Sequence changes in a minibinder against very-short-patch-repair endonuclease

The starting design was a 71-residue, three-helix minibinder set against a mostly helical surface of the very-short-patch-repair endonuclease from Thermoactinomycetaceae. All structures here were computed, and the outcomes reflect predictions about the interface, not measured affinities.

Target sequence: MKVIYHLHKLHSYLKKRIIIRRKKRYRQIKVISSIRAFFRAGSMVIESWILGEKAKWDYQYTKTHSPIERKLYNALKNKYRPKTQVKCGRYSIDIAIPKYKIAIETDGKAYHSSYKQKKHNRGKTQYLEGLGWTVLRFSGSQVNGKMGLVIFQIEKAVLAYKPPLYKRLGKKLRKALFRL

Starting binder: DDDDEDITEEQAELNLQAAERFHRLLTRLQAQSPEKAEKAREESRRILAEAQANGEVSARTAEEMRLIIDS

Co-folded model of the target and the binder:
Amino acid sequence: MKVIYHLHKLHSYLKKRIIIRRKKRYRQIKVISSIRAFFRAGSMVIESWILGEKAKWDYQYTKTHSPIERKLYNALKNKYRPKTQVKCGRYSIDIAIPKYKIAIETDGKAYHSSYKQKKHNRGKTQYLEGLGWTVLRFSGSQVNGKMGLVIFQIEKAVLAYKPPLYKRLGKKLRKALFRL
Amino acid sequence: DDDDEDITEEQAELNLQAAERFHRLLTRLQAQSPEKAEKAREESRRILAEAQANGEVSARTAEEMRLIIDS
């Protein structure tokens, strides 16, 4: 009898934590997938280590929200060290290459493309461009069927990138210019 | 006002199940190799701190996740 009460109390506590978190965390819906992805990625690595296998934690892969994002991330990861789901102000960049200030957005499914969605996308693009990001947007069909062209467009953006003057002048020259 | 369609009780329960599985596996690794378990904890703490710094989890959520890692 007492053991049953303790088990019920533990179960009730866990459910209350879920309910409280849901009621207080509507604004953090993007965080829910990150929580599960974090523990799932860690579990996969730990399982491999228990079996004596080599495993590397790829947190950027596990943060992706869609198969399209994962496919594009995998195509870029060995060359550009991309980051995923990068917070920038009130927006989240699907895939970012910070070294070249490239923000890559993927459109999952093309159904329900409302003018409200288009207005949101324009606002996001304007905000990111105002901070110096080059914004590229690809459909799922482009990523699935035309990956070569997707990569080519990204490489064009990399080649077109001009870093700020102070980074090009080198550390020694910058010190000379800003002595004080 | 509330967007309950973006989060369900089932989805929240899946988050807890993922956390519980992680803890069980970390406990198994601890029994097998305390050195590897500490390395797994160190990596998990580092990644959690990065996630919090990027705004991907709140400080309150990160505290709860850290307790699971350290337990």
């Amino acid at each position: 009898m007492k053991v049953i009460y303790h088990l019920h109390k533990l179960h009730s506590y866990l459910k209350k934590r879920i309910i409280i978190r849901r009621k207080k965390r509507y604004r953090q819906i993007k965080v829910i997938s990150s929580i599960r992805a974090f523990f799932r990625a860690g579990s996969m690595v730990i399982e491999s280590w228990i079996l004596g296998e080599k495993a590397k934690w790829d947190y950027q892969y596990t943060k992706t929200h869609s198969p399209i994002e994962r496919k594009l991330y995998n195509a870029l990861k060995n060359k550009y060290r991309p980051k995923t789901q990068v917070k920038c102000g009130r927006y989240s960049i699907d895939i970012a290459i910070p070294k070249y200030k490239i923000a890559i957005e993927t459109d999952g499914k093309a159904y329900h493309s409302s003018y409200k969605q288009k207005k949101h996308n324009r606002g996001k693009t304007q905000y990111l461009e105002g901070l110096g990001w080059t914004v590229l947007r690809f459909s799922g069909s482009q990523v699935n069927g035309k990956m070569g062209l997707v990569i080519f467009q990204i490489e064009k953006a990399v080649l077109a990138y001009k870093p700020p003057l102070y980074k090009r002048l080198g550390k020694k020259l910058r010190k000379a210019l800003f002595r004080l | 006002d509330d967007d309950d369609e973006d989060i369900t009780e089932e989805q929240a329960e899946l988050n807890l199940q993922a956390a519980e599985r992680f803890h069980r596996l970390l406990t198994r690794l601890q029994a097998q190799s305390p050195e590897k378990a500490e390395k797994a904890r160190e990596e998990s703490r580092r990644i959690l701190a990065e996630a919090q710094a990027n705004g991907e989890v709140s400080a309150r959520t990160a505290e709860e996740m850290r307790l699971i890692i350290d337990s």

Binder helix 1 ran along the target from I32 to I50. Helix 2 met the target's F38, I46, W49, W57 and Y59, and helix 3 lay against its I35, F38 and F39. Each mutant was compared with the template, meaning the best design up to that point. All replacements were in the binder.

The first mutant combined L29->V and I69->P. L29, in helix 1, had packed against target I46, W49 and I50, and I69, in helix 3, against target F38. The pair was predicted to be strongly deleterious, and no reliable pose emerged. Valine has less reach and proline disrupts helices, so either could have been responsible.

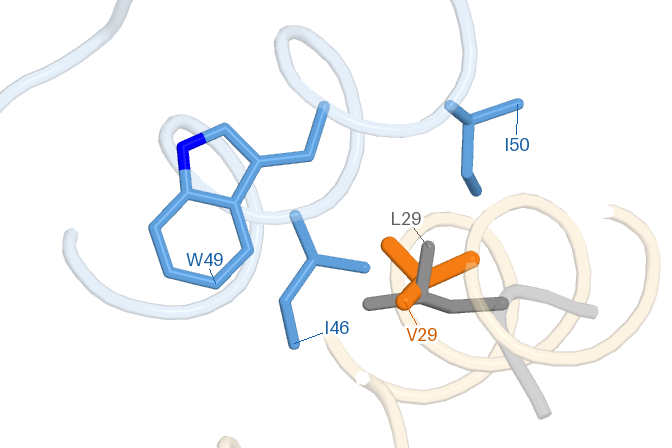
L29->V overlaid on the template's pose by target I46, W49 and I50, with the old side chain gray, the new one orange and target residues blue. The close-ups each come from a single predicted structure, whose polar contacts are dashed; the description keeps to bonds found in a majority of the models.

Next came F22->Y in helix 1 and K39->V in helix 2. F22 had rested on target F39, G42 and I46, and K39 on target W49. The prediction was neutral. Both new residues kept those contacts, and Y22 also showed a backbone hydrogen bond with target S43. Preserving the aromatic ring probably preserved the fit.

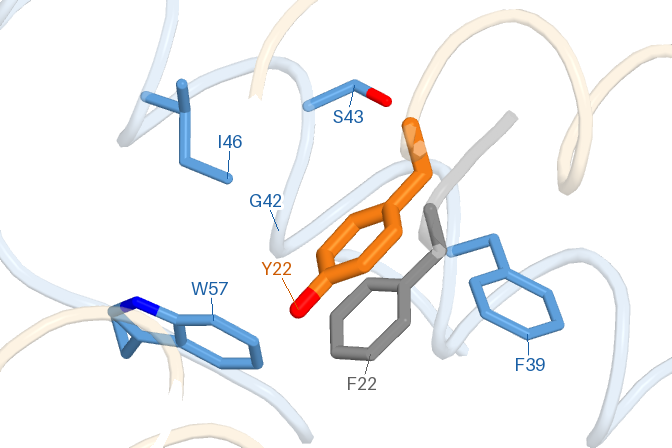
F22->Y beside target F39, G42, S43 and I46.

F22->K was then paired with L25->D, also in helix 1, where the leucine had touched target S43 and I46. This mutant was predicted to be highly deleterious and had no dependable pose. Burying two charges against a largely nonpolar patch was a likely cost.

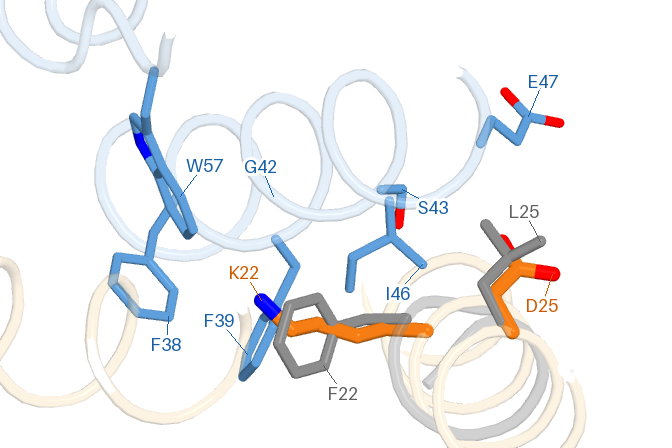
F22->K and L25->D overlaid on the template's pose near target F39, S43 and I46.

D1->M changed the free N-terminus, while N15->E changed a helix 1 residue lying on target I35. Together they were predicted to be neutral. M1 stayed unengaged, E15 touched target L14 as well as I35, and binder F22 picked up target W57. These additions apparently mattered little.

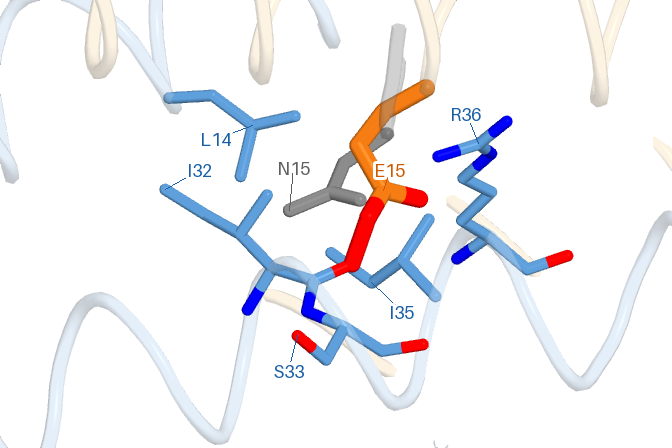
N15->E near target L14 and I35.

E13->F in helix 1 and N54->Q in helix 2 altered two residues with no steady hold on the target. Again the predicted effect was neutral. F13 found no partner, Q54 only grazed target Q60 and K83, and binder E56 stopped packing on target K63. Both sites seemed too peripheral to contribute much.

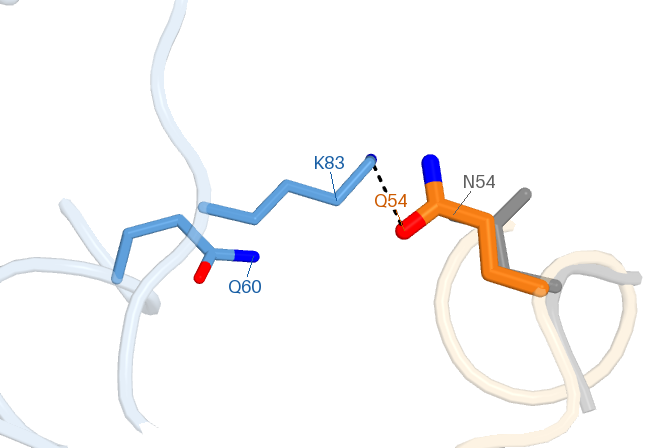
N54->Q near target Q60 and K83, with the template overlaid on the mutant's pose.

Another mutant carried E9->W and F22->S in helix 1. E9 had only brushed target I18 and R22, whereas F22 covered target F39, G42 and I46. A large deleterious effect was predicted, with no trustworthy pose. Losing the ring was the likelier cause, consistent with the tyrosine and lysine mutants, although W9 could not be cleared.

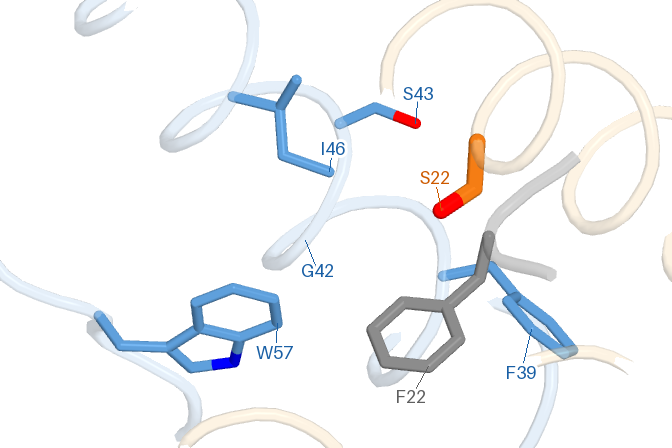
F22->S with target F39, G42 and I46.

E9->L was tried with A12->V, at two helix 1 sites that had made only glancing contact around target I18. The combination came out neutral in the prediction. L9 reached target K15, V12 met target L14 and I18, and binder N15 engaged target I32. Binder A51 and E56 lost packing on target Y59 and K63, respectively, perhaps offsetting the gains.

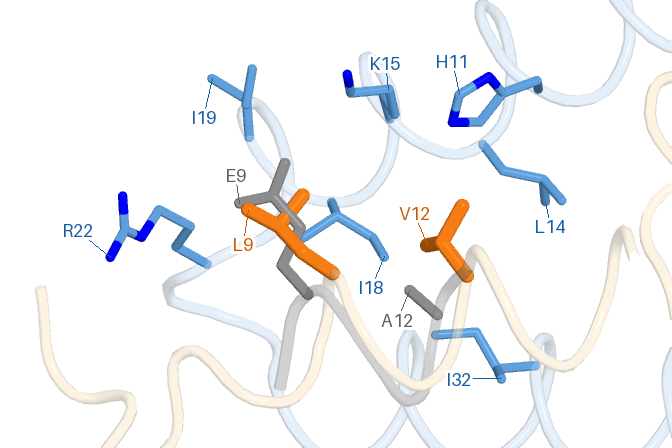
A12->V and E9->L facing target L14, K15 and I18.

In helix 2, I47->Q and A51->P came together. I47 had packed against target F38, W57 and Y59, and A51 against Y59. This pair was predicted to be beneficial and became the template. Q47 retained only W57, while P51 stayed on Y59. Binder E50 now packed on target Y59 and hydrogen-bonded to Q60, and binder Q11 bonded to the backbone of target V31, though binder R28, K39 and E56 each lost a packing contact. Proline may have reshaped the end of the helix to present E50, but neither replacement was tested alone.

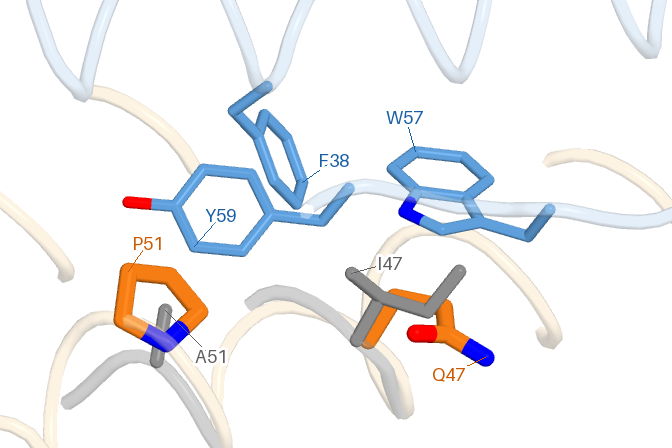
I47->Q and A51->P by target F38, W57 and Y59, with the previous template overlaid on the mutant's pose.

T8->D, at a helix 1 site without steady contact, accompanied P51->L, which removed the proline lying on target Y59. The result was predicted to be deleterious. D8 remained free. L51 reached target F38 as well as Y59, and binder R28 and E56 gained contacts, but E50 lost both Y59 and Q60. This suggested that local helix geometry mattered more than added nonpolar bulk.

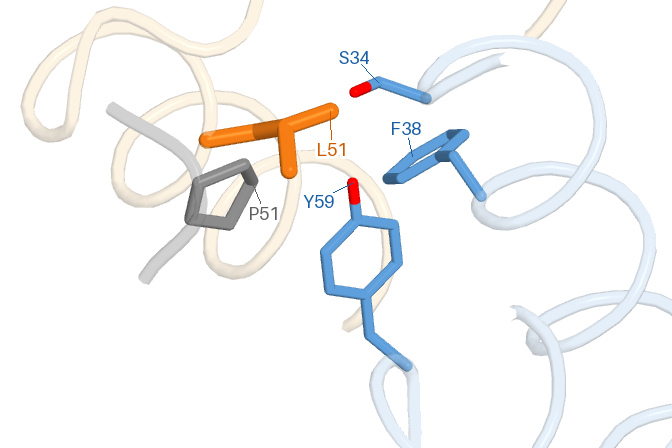
P51->L beside target F38 and Y59.

E43->L in helix 2 and E64->L in helix 3 followed. E43 had scarcely reached target W57, and E64 had no consistent partner. The prediction marked them as beneficial, and both were carried forward. L43 packed on target W49 and W57, L64 on target L10 and Y13, and binder I68 gained target H6. Leucine suits helices and can cover aromatic surfaces without burying a charge, which plausibly helped at either site or both.

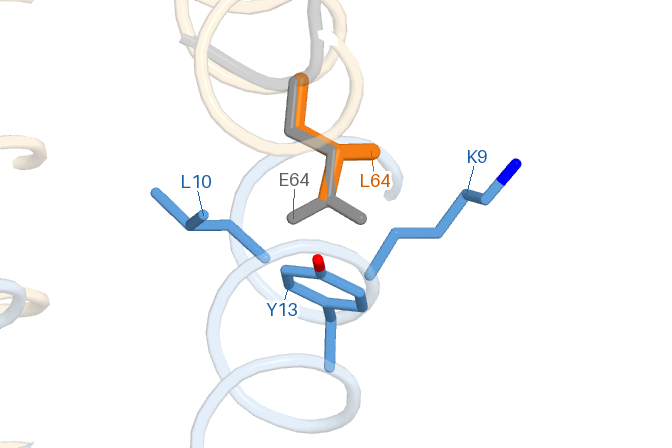
E64->L near target K9, L10 and Y13, with the previous template overlaid on the mutant's pose.

L16->K and L26->G both fell in helix 1. In the current template, L16 lay against target L7 and H11, and L26 against target I46. The mutant was predicted to be severely deleterious and could not be placed with confidence. Lysine brought charge to a packing site, while glycine removed a side chain and may have loosened the helix.

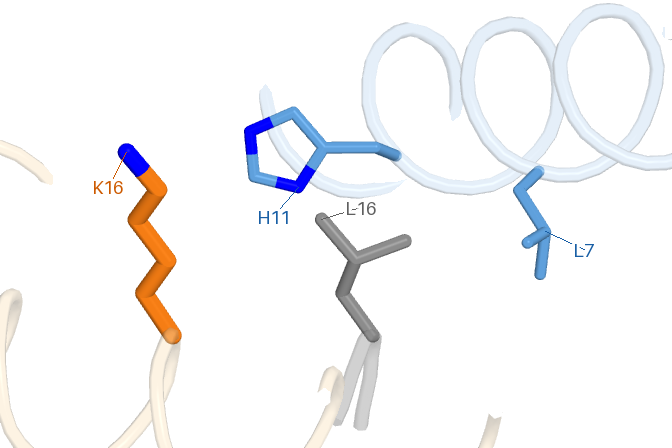
L16->K overlaid on the template's pose beside target L7 and H11.

Also in helix 1 were A12->H and R21->F. A12 had skimmed target H11, I18 and I32, and R21 had formed a salt bridge with target E47. A neutral outcome was predicted. H12 packed on target H11, L14, K15 and I18, F21 traded the salt bridge for contact with target S43, and binder N15 lost target L14. The gains and losses may have cancelled.

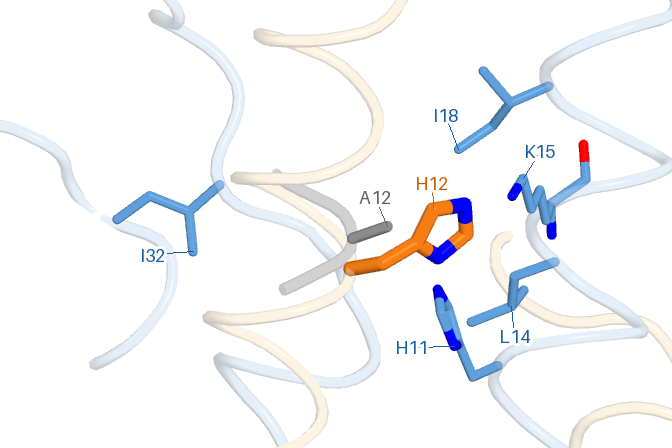
A12->H among target H11, L14, K15 and I18.

E9->R was combined with L26->Y in the same helix. E9 by then formed a salt bridge with target K15, and L26 touched target I46. These replacements were predicted to be strongly deleterious, leaving no credible pose. Arginine could have been repelled by the basic surface, or tyrosine could have crowded the leucine's space. Since L9 had been tolerated earlier, losing the acid alone seemed an insufficient explanation.

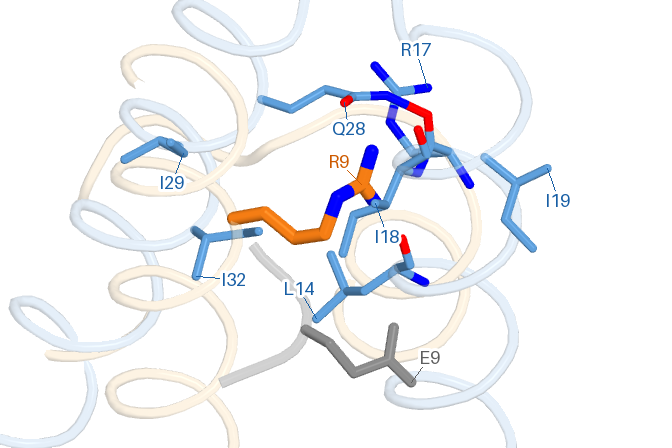
E9->R overlaid on the template's pose near target L14, R17 and I18.

H23->N in helix 1 went with Q47->M in helix 2, where the old residues had touched target V3 and W57, respectively. The predicted effect was deleterious. Both contacts survived, but binder E50 and P51 came away from target Y59, and E50 lost its bond to target Q60. Glutamine may have supported that arrangement better than methionine, though N23 could also have contributed.

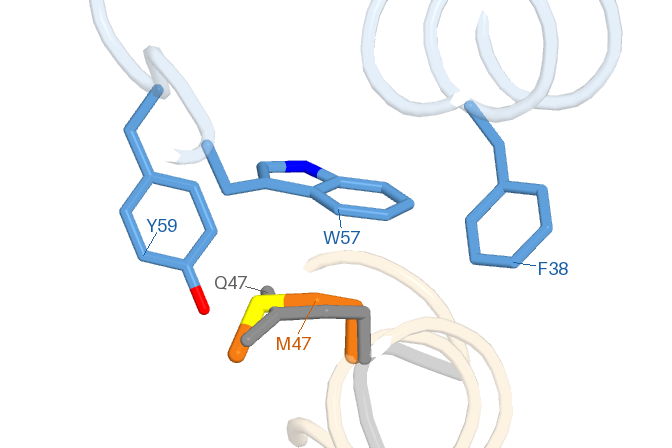
Q47->M near target F38, W57 and Y59.

A19->T in helix 1 was paired with K39->I in helix 2. A19 had sat on target F39, and K39 only lightly touched target W49. The prediction was markedly deleterious. T19 contacted target L7 and F39, and I39 packed on W49. Binder N15 lost target L14 and its bond to the R36 backbone, and binder S44 lost target W57. As the similarly branched valine had been tolerated at position 39, crowding by threonine was the likelier explanation.

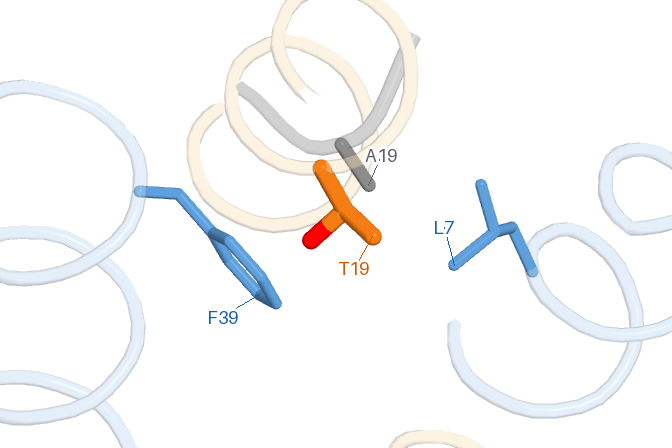
A19->T next to target L7 and F39.

D4->E and K39->R altered an unengaged residue of the N-terminal loop and the helix 2 lysine at the edge of target W49. They were predicted to be neutral. E4 grazed target Y13 and R17, and R39 remained marginal at W49, as might be expected of charge-preserving changes at the rim.

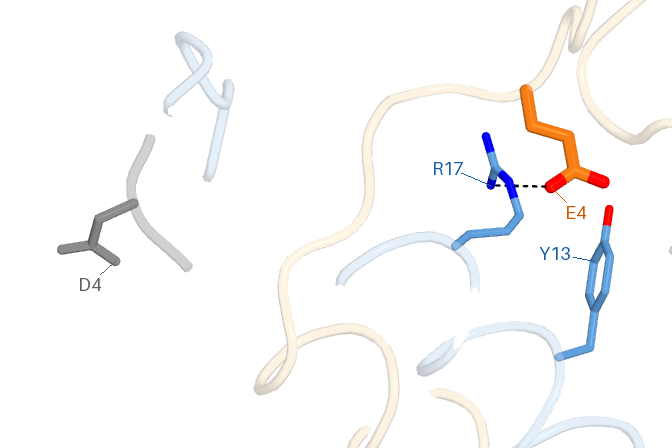
D4->E near target Y13 and R17, with the template overlaid on the mutant's pose.

E50->R in helix 2 and R60->E in helix 3 reversed two charges. E50 had packed on target Y59 and hydrogen-bonded to Q60, while R60 lay on target Y13. This exchange was predicted to be deleterious. Both kept their tyrosine contacts, but the Q60 bond disappeared and binder E56 stopped packing on target Y59. Weakening of that polar patch was a plausible cause, though the reversals were not separated.

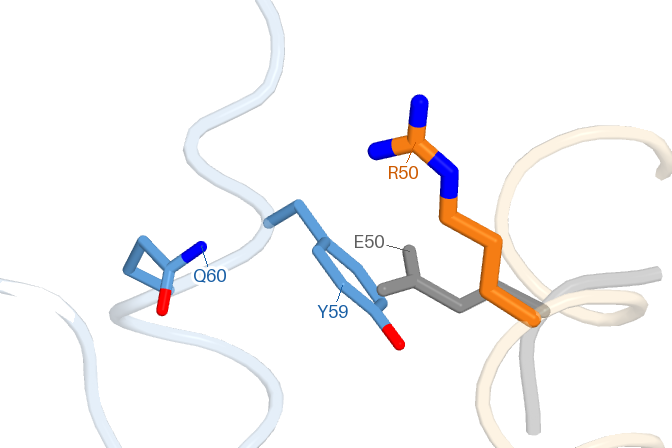
E50->R beside target Y59 and Q60.

The best design overall carried E43->L, I47->Q, A51->P and E64->L. It was predicted to be far better than the start, with a confidently modelled interface.

Final binder: DDDDEDITEEQAELNLQAAERFHRLLTRLQAQSPEKAEKARELSRRQLAEPQANGEVSARTAELMRLIIDS

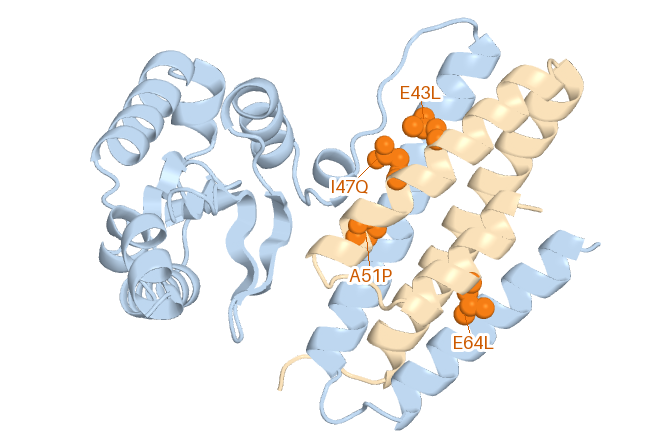
The final complex, with the target pale blue, the binder pale orange and side chains that differ from the start as orange spheres.

Overall, the predictions favored nonpolar coverage of the target's central helix: an aromatic ring at binder position 22 over target F39, G42 and I46, leucines at 25, 26 and 29 around target I46, and a small alanine at 19. Binder L16 and L64 extended this coverage to the target's N-terminal helix, M65, I68 and I69 lay along target F38 and F39, and L43 covered target W49 and W57. Near target Y59 and Q60, the favored binder combination was Q47, E50 and P51.

Because replacements came in pairs, these preferences remained inferences. The predictions argued against charges or shortened side chains in the central patch, extra bulk at binder 19 or 26, proline at 69, and disturbing the contacts of E50. Extra contacts at the rim, such as at binder 4, 12 and 54, brought no predicted gain.